Designing an antibody Fv against ammonia monooxygenase

The target is ammonia monooxygenase from Gammaproteobacteria, possibly a single domain of it: MAKVEKLRGNSIKHETFIVECPGCKTLHQIWTTGPVKWSFNGDYERPTFSPSLFVNPDGSNPTVPKCHSFIRNGIWEFLSDCTHELAGQKVPMIEVE

The starting Fv, numbered sequentially along each of its VH and VL chains: VH: EVQLVESGGGLVQPKGSLKLSCAASGFWFRYFYMNWVRQAPGKGLEWVARIKDKQNKYVTYYADSVKDRFTISRDDSQSMLYLQMNNLKTEDTAMYYCVRIFKEYWGQGTSVTVSS VL: DIQMTQSPASLSASVGETVTITCRASGNINDNLAWFQQKQGKSPQLLVYNADILDDGVPSRFSGSGSGTQYSLKINSLQPEDFGSYYCQHDSNPSLTFGGGTKLEIK

Computed backbone of the complex, before any changes:
Amino acid sequence: MAKVEKLRGNSIKHETFIVECPGCKTLHQIWTTGPVKWSFNGDYERPTFSPSLFVNPDGSNPTVPKCHSFIRNGIWEFLSDCTHELAGQKVPMIEVE
Amino acid sequence: EVQLVESGGGLVQPKGSLKLSCAASGFWFRYFYMNWVRQAPGKGLEWVARIKDKQNKYVTYYADSVKDRFTISRDDSQSMLYLQMNNLKTEDTAMYYCVRIFKEYWGQGTSVTVSS
Amino acid sequence: DIQMTQSPASLSASVGETVTITCRASGNINDNLAWFQQKQGKSPQLLVYNADILDDGVPSRFSGSGSGTQYSLKINSLQPEDFGSYYCQHDSNPSLTFGGGTKLEIK
Repeated sequence: MAKVEKLRGNSIKHETFIVECPGCKTLHQIWTTGPVKWSFNGDYERPTFSPSLFVNPDGSNPTVPKCHSFIRNGIWEFLSDCTHELAGQKVPMIEVE
Repeated sequence: EVQLVESGGGLVQPKGSLKLSCAASGFWFRYFYMNWVRQAPGKGLEWVARIKDKQNKYVTYYADSVKDRFTISRDDSQSMLYLQMNNLKTEDTAMYYCVRIFKEYWGQGTSVTVSS
Repeated sequence: DIQMTQSPASLSASVGETVTITCRASGNINDNLAWFQQKQGKSPQLLVYNADILDDGVPSRFSGSGSGTQYSLKINSLQPEDFGSYYCQHDSNPSLTFGGGTKLEIK
């Protein structure tokens, strides 16, 4: 089962993927084109995105945690500087429903 | 792949009621706003209703032509969207589509005919 | 509320010709405009989004353009499979707004 969705439609200016983050309990967007971009291995069942993802890195948005992670072969690798309950853990990515 | 499958259409008399369903799969349904759009025979597309996600308190919106007669609802645990249609009129005759916005997908539609 | 005026309402053209369909918005929509194709008996299918981005799998003979209040869909080298109806669409949050449609008939 796929673990990412490629987005299309209005307001999508760059190639964009979404993933469900079990730590933040929301969707994260990952761009693979544009001025800030990640590489993607093209595998929807065992995705790898590089480099790391860092959501809310300065903590300026108080409604979401800091989330620092790698996505490798369909596994979240959360770094210890996350402020959610999965900090420092490796967990499988959530399958698309 | 994203799939939206509507059901529950049929023939109904004026002032009758129907409840449409849309089964969603292939995406994280609970994070998306959902819509109903209809198309009368030989006519263009008309937006009917929208329901927001849980984070936005499931707020609903309706076209003026259906306000107070139709109710959009959802069940995130079953990935289902609904449209309760009451006090139906002949002008409600249309194909009804379940639509996900922001990364747009449309179902195949379910036909509603309101005729005496 | 944003209103979308689509023209022409109907259009006949021969295979191999180039046609253009236009949509005018009643106010600036900042390129938030999509084009859909609807074949007889089928649901609408996305062709172009954000005014000029072609959806995956859509033939390159389709292209979108425009900005502000004026947008166009161009179809080069019409093929028999291109006949049907075309709609522009904008999300005016909370409602979806559609152009009136263009019926394209191939001679």

All structures and outcomes here come from comparing predicted complexes, and none is measured.

1. With the starting design as parent, VH Phe29→Tyr + VH Phe102→Trp + VL Ile53→Leu lowers predicted affinity. All three positions only graze the target, before and after, although the larger ring at VH 102 trades faint contact with target Asn10 and Ser11 for Leu7. These small shifts do not explain the loss.

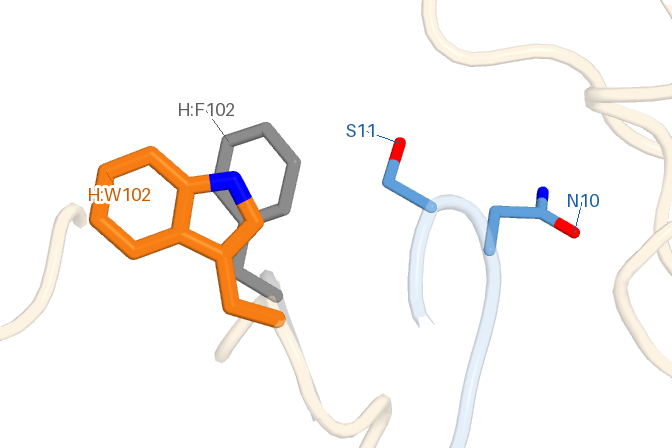
VH Phe102→Trp near target Asn10 and Ser11, with the old side chain gray, the new one orange and target residues blue. Here and below, any dashes link polar atoms that lie close in one sampled model; the text follows the consensus of the predictions, so the two can differ.

2. Introduced into the parent, VH Glu104→Arg produces a large loss in predicted binding. This CDR-H3 glutamate has no steady target contact, yet with arginine the complex cannot be modeled reliably. One possibility is that a positive charge is unwelcome near target Arg8.

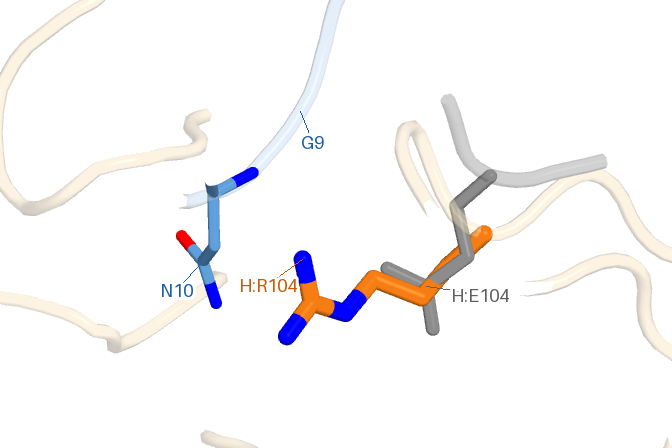
VH Glu104→Arg overlaid on the parent's pose, with target Gly9 and Asn10.

3. Modeling suggests that VH Gly26→Leu + VH Phe27→Arg + VL Asn50→Phe greatly loosens binding. In the parent, VH Gly26 shares a backbone hydrogen bond with target Glu97, and VL Asn50 hydrogen-bonds to the backbone of target Ser11 and Ile12. A phenyl ring cannot replace that amide's bonds, but the variant has no dependable structure and any of the changes could contribute.

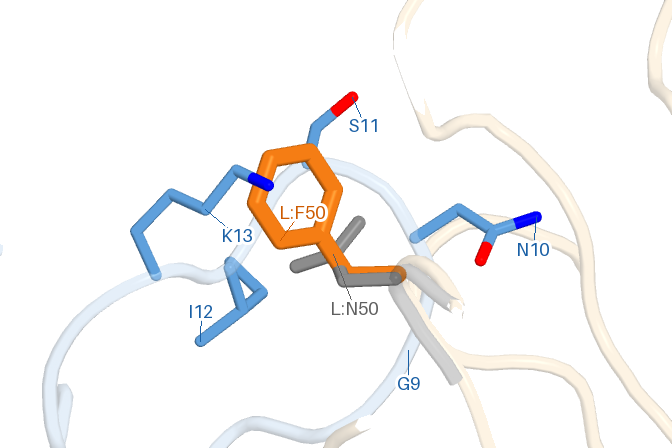
VL Asn50→Phe overlaid on the parent's pose, with target Gly9 through Lys13.

4. VH Arg30→Tyr + VH Phe102→Tyr + VL Asp55→Gly is predicted to make the Fv bind far worse. The parent's VH Arg30 forms salt bridges with target Glu20 and Glu97, as VL Asp55 does with target Arg8. Removing both charges is a plausible cause, though the variant's placement is uncertain and no change is tested alone.

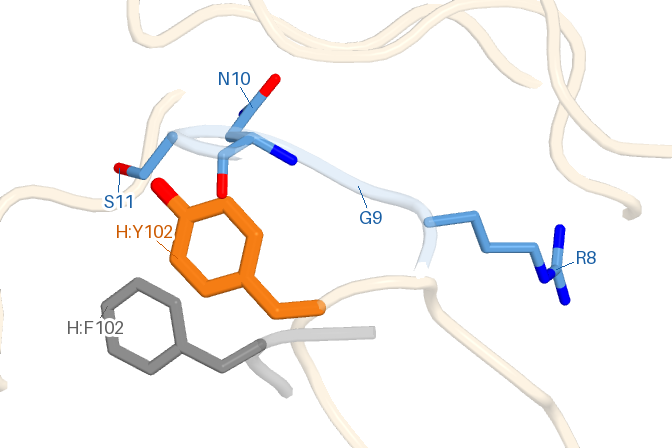
VH Phe102→Tyr overlaid on the parent's pose, with target Arg8 through Ser11.

5. Carrying VL Asn30→Asp, the Fv forms a stronger predicted interaction than the parent. The CDR-L1 asparagine has no steady contact, while the aspartate just reaches target Lys13. Opposite charges attract without close packing, which may explain the gain even as VH Trp28 loses contact with target Lys3. This variant becomes the parent.

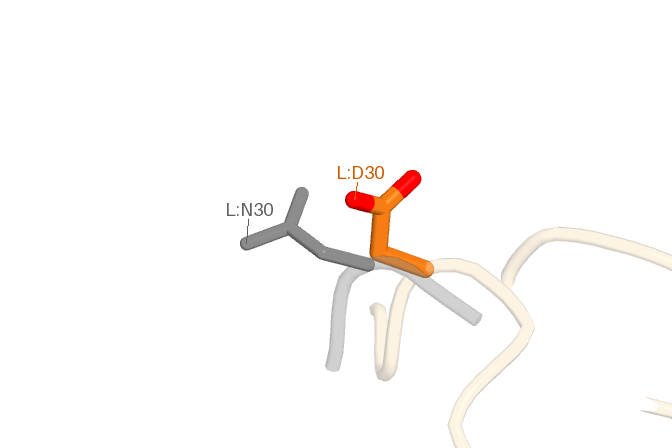
VL Asn30→Asp, with no target residue close enough to draw.

6. With VH Phe102→Tyr + VH Lys103→Leu + VL Leu96→Ile, the Fv is predicted to rank above the parent. VH Tyr102 rests against target Gly9 and Ile12, where phenylalanine only brushed Leu7 and Arg8. Replacing VH Lys103 gives up packing and a backbone hydrogen bond with target Arg8, but may relieve repulsion between their positive charges. VL 96 stays out of contact. The gain belongs to the set, and all three changes carry forward.

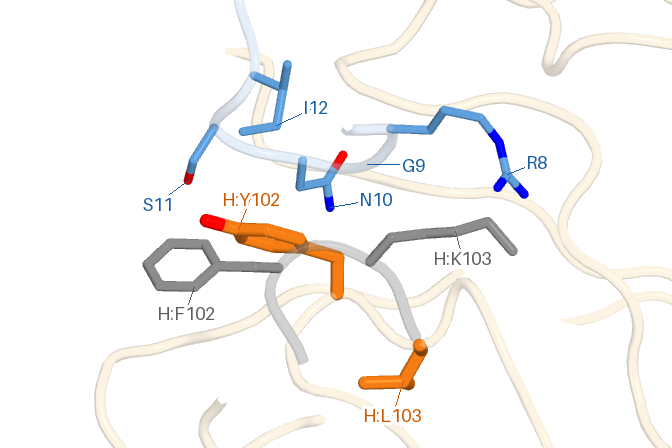
VH Phe102→Tyr + VH Lys103→Leu, with target Arg8 through Ile12.

7. Against this new parent, VH Phe32→Val lowers predicted affinity. The CDR-H1 phenylalanine lies against target Leu7 and Ile18, whereas valine makes no steady contact. Valine is also hydrophobic, but it appears too short to reach this nonpolar patch. The parent is kept.

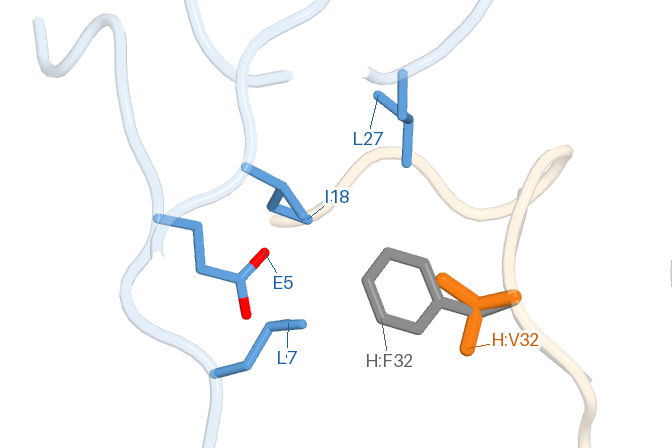
VH Phe32→Val, with target Glu5, Leu7, Ile18 and Leu27.

8. Introduced into the parent, VH Tyr105→Gln produces essentially no net change in predicted binding. The tyrosine's hydrogen bond to target Arg8 disappears, while VH Glu104 settles against Arg8 and VH Trp28 regains target Lys3. Either the bond contributes little or these contacts offset it. Tyrosine stays.

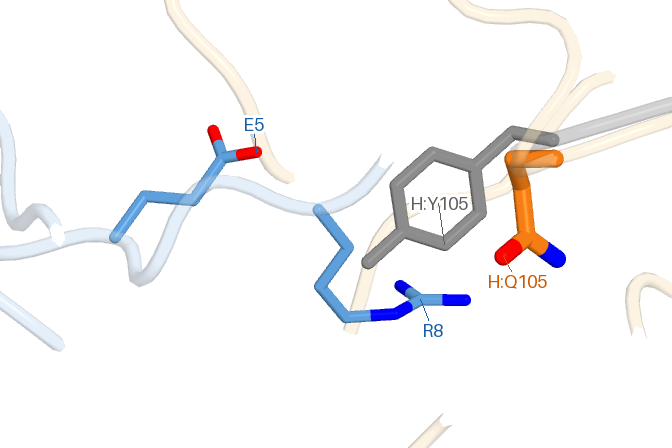
VH Tyr105→Gln, with target Glu5 and Arg8.

9. The modeled complex suggests that VH Tyr31→His + VH Glu104→Tyr + VL Tyr49→Trp loosens binding. Histidine keeps the hydrogen bond to target Glu20 but loses the one to the Lys25 backbone, probably because it is shorter. VH Tyr104 gains a hydrogen bond to target Arg8, and VL Trp49 exchanges target Asn10 for Ile12. Elsewhere, the salt bridge from VL Asp56 to target Lys6 breaks and VH Trp28 leaves target Glu97, so the cost may be spread across the interface.

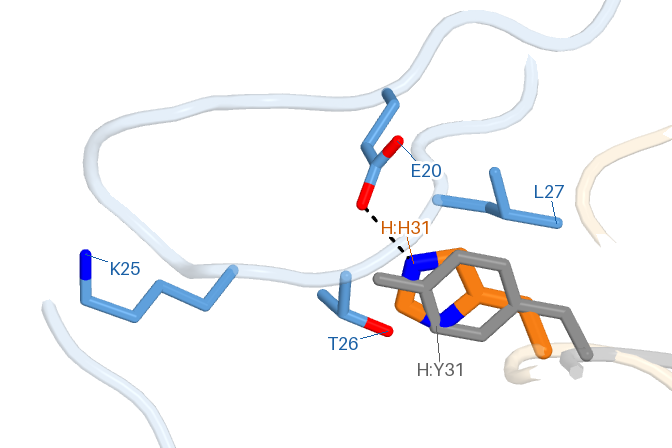
VH Tyr31→His, with target Glu20, Lys25, Thr26 and Leu27.

10. VH Tyr105→Glu + VL Asn32→Leu + VL Ala34→Asn is expected to make the Fv bind much worse. VL Asn32 hydrogen-bonds to target Asn10, which leucine's side chain cannot do, and the leucine lies against Ser11 instead. VL Tyr49 also loses its packing with Asn10, and VL Asn50 its backbone hydrogen bond there. Disrupting this network probably outweighs the new salt bridge between VH Glu105 and target Arg8.

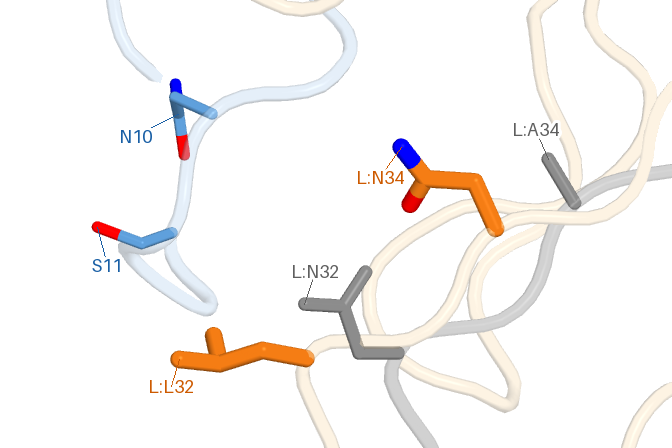
VL Asn32→Leu + VL Ala34→Asn, with target Asn10 and Ser11.

11. Carrying VH Gly26→Asn + VH Arg100→Ala + VL Ala34→Lys, the Fv forms a far weaker predicted interaction. Alanine removes the salt bridge to target Glu5, asparagine may disturb the backbone bond to target Glu97, and lysine adds bulk near target Asn10. No reliable complex emerges to separate these possibilities.

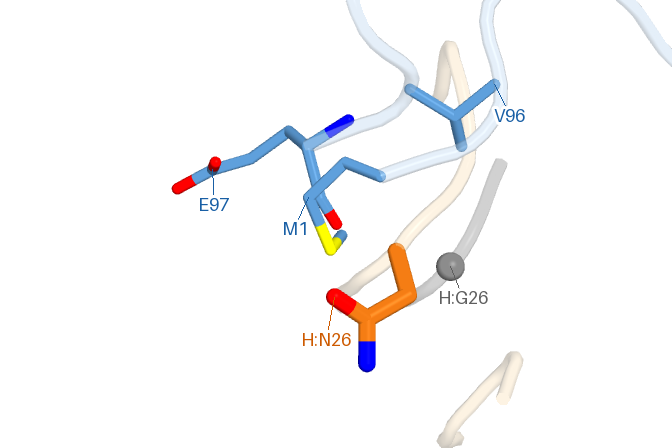
VH Gly26→Asn, with target Met1, Val96 and Glu97.

12. With VH Phe32→Met + VL Tyr49→Trp + VL Asp55→Trp, the Fv is predicted to rank far below the parent. There, the framework residue VL Tyr49 lies along target Arg8, Gly9 and Asn10, while VL Asp55 pairs with Arg8. Two tryptophans may crowd this loop as well as removing the charge pair, and methionine replaces the ring facing target Leu7 and Ile18. The new contacts are too uncertain to read.

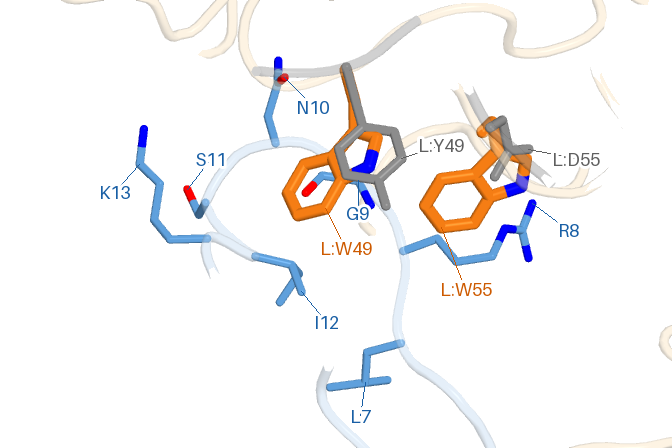
VL Tyr49→Trp + VL Asp55→Trp overlaid on the parent's pose, with target Leu7 through Lys13.

13. Relative to the parent, VH Phe32→Tyr + VH Tyr102→Phe + VL Tyr49→Phe sharply lowers predicted affinity. Each change merely adds or removes a hydroxyl. VH Tyr32 hydrogen-bonds to target Glu5 but abandons Leu7 and Ile18, VH Phe102 trades target Ile12 for Asn10, and VL Phe49 loses Asn10. Lost hydrophobic packing is a reasonable explanation, although the individual effects are unknown.

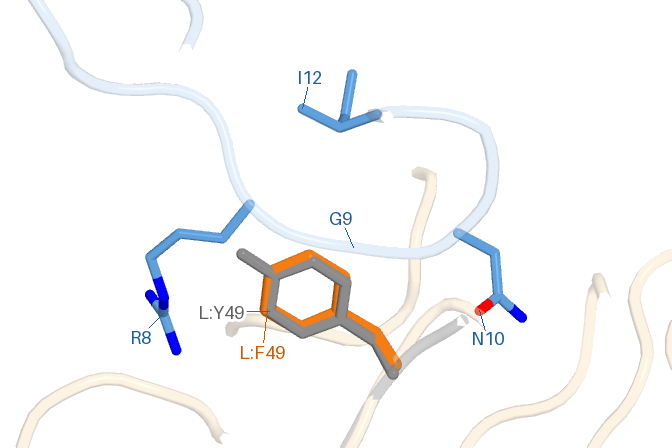
VL Tyr49→Phe, with target Arg8, Gly9, Asn10 and Ile12.

14. Introduced into the parent, VH Leu103→Phe leaves predicted binding about the same. Neither side chain makes steady contact with the target, which may be why either nonpolar residue serves. Leucine is retained.

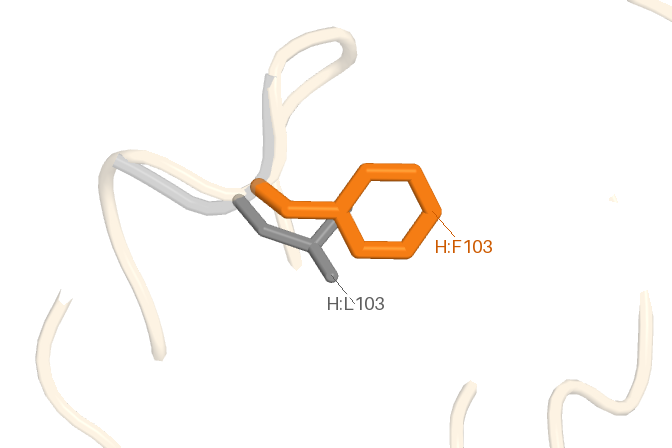
VH Leu103→Phe, with no target residue close enough to draw.

15. The modeled complex suggests that VH Ile101→Gln tightens binding. Neither residue at this CDR-H3 position steadily touches the target, so the contacts do not explain the gain. An indirect effect on loop shape is possible. This variant becomes the parent.

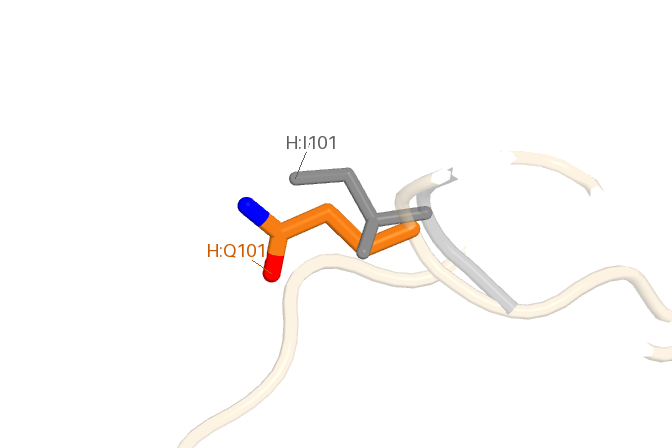
VH Ile101→Gln, with no target residue close enough to draw.

16. VH Phe32→Val + VL Ala34→Ser + VL Asn50→Asp is predicted to make the Fv bind far worse than this parent. Valine, already unfavorable alone, again loses target Leu7 and Ile18. VL Asp50 keeps the hydrogen bond to the backbone of target Ser11 but loses those to Asn10 and Ile12, perhaps partly because its side chain lacks asparagine's donor group. VL Ser34, like alanine, only skims Asn10.

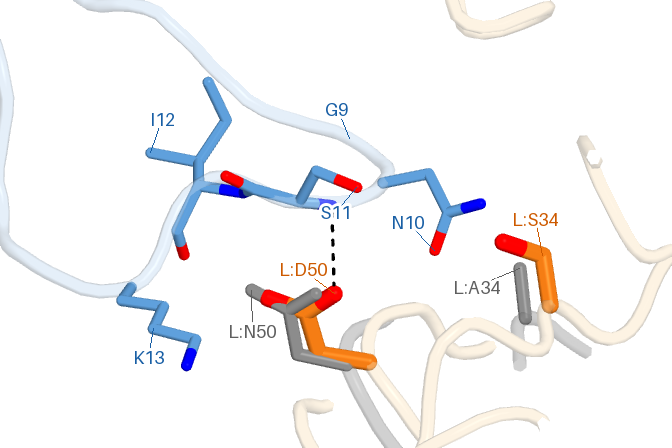
VL Asn50→Asp + VL Ala34→Ser, with target Gly9 through Lys13.

The best design is variant 15, which is predicted to bind far better than the start. It carries VH Ile101→Gln + VH Phe102→Tyr + VH Lys103→Leu + VL Asn30→Asp + VL Leu96→Ile.

Its sequence: VH: EVQLVESGGGLVQPKGSLKLSCAASGFWFRYFYMNWVRQAPGKGLEWVARIKDKQNKYVTYYADSVKDRFTISRDDSQSMLYLQMNNLKTEDTAMYYCVRQYLEYWGQGTSVTVSS VL: DIQMTQSPASLSASVGETVTITCRASGNIDDNLAWFQQKQGKSPQLLVYNADILDDGVPSRFSGSGSGTQYSLKINSLQPEDFGSYYCQHDSNPSITFGGGTKLEIK

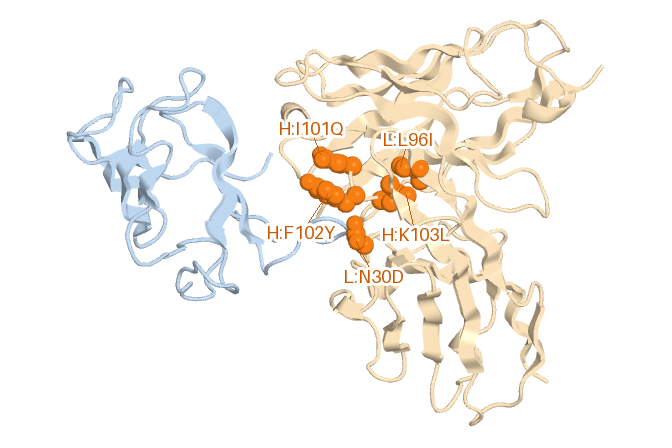
The whole final complex, with the target pale blue, the Fv pale orange and side chains that differ from the start as orange spheres.

The predictions favor an aromatic CDR-H1 against the target's strands and C-terminal tail. VH Trp28 covers target Ile18 to Glu20, Leu27 and Glu95 to Glu97, though it is never varied. VH Tyr31 bonds to target Glu20 and Lys25, VH Gly26 to the Glu97 backbone, and VH Phe32 supplies a nonpolar ring that reaches target Leu7 and Ile18. Along the target loop from Arg8 to Ile12, they favor hydrogen-bonding amides at VL Asn32 and Asn50, with tyrosines packing from VL 49 and VH 102.

They also favor complementary charges: VH Arg30 and Arg100 for the target's glutamates, and VL Asp55, Asp56 and Asp30 for target Arg8, Lys6 and, more loosely, Lys13. They argue against positive charge at VH 104 and perhaps VH 103, a short side chain at VH 32, and removing salt bridges or the amides around target Asn10, although much of that evidence comes from combined changes.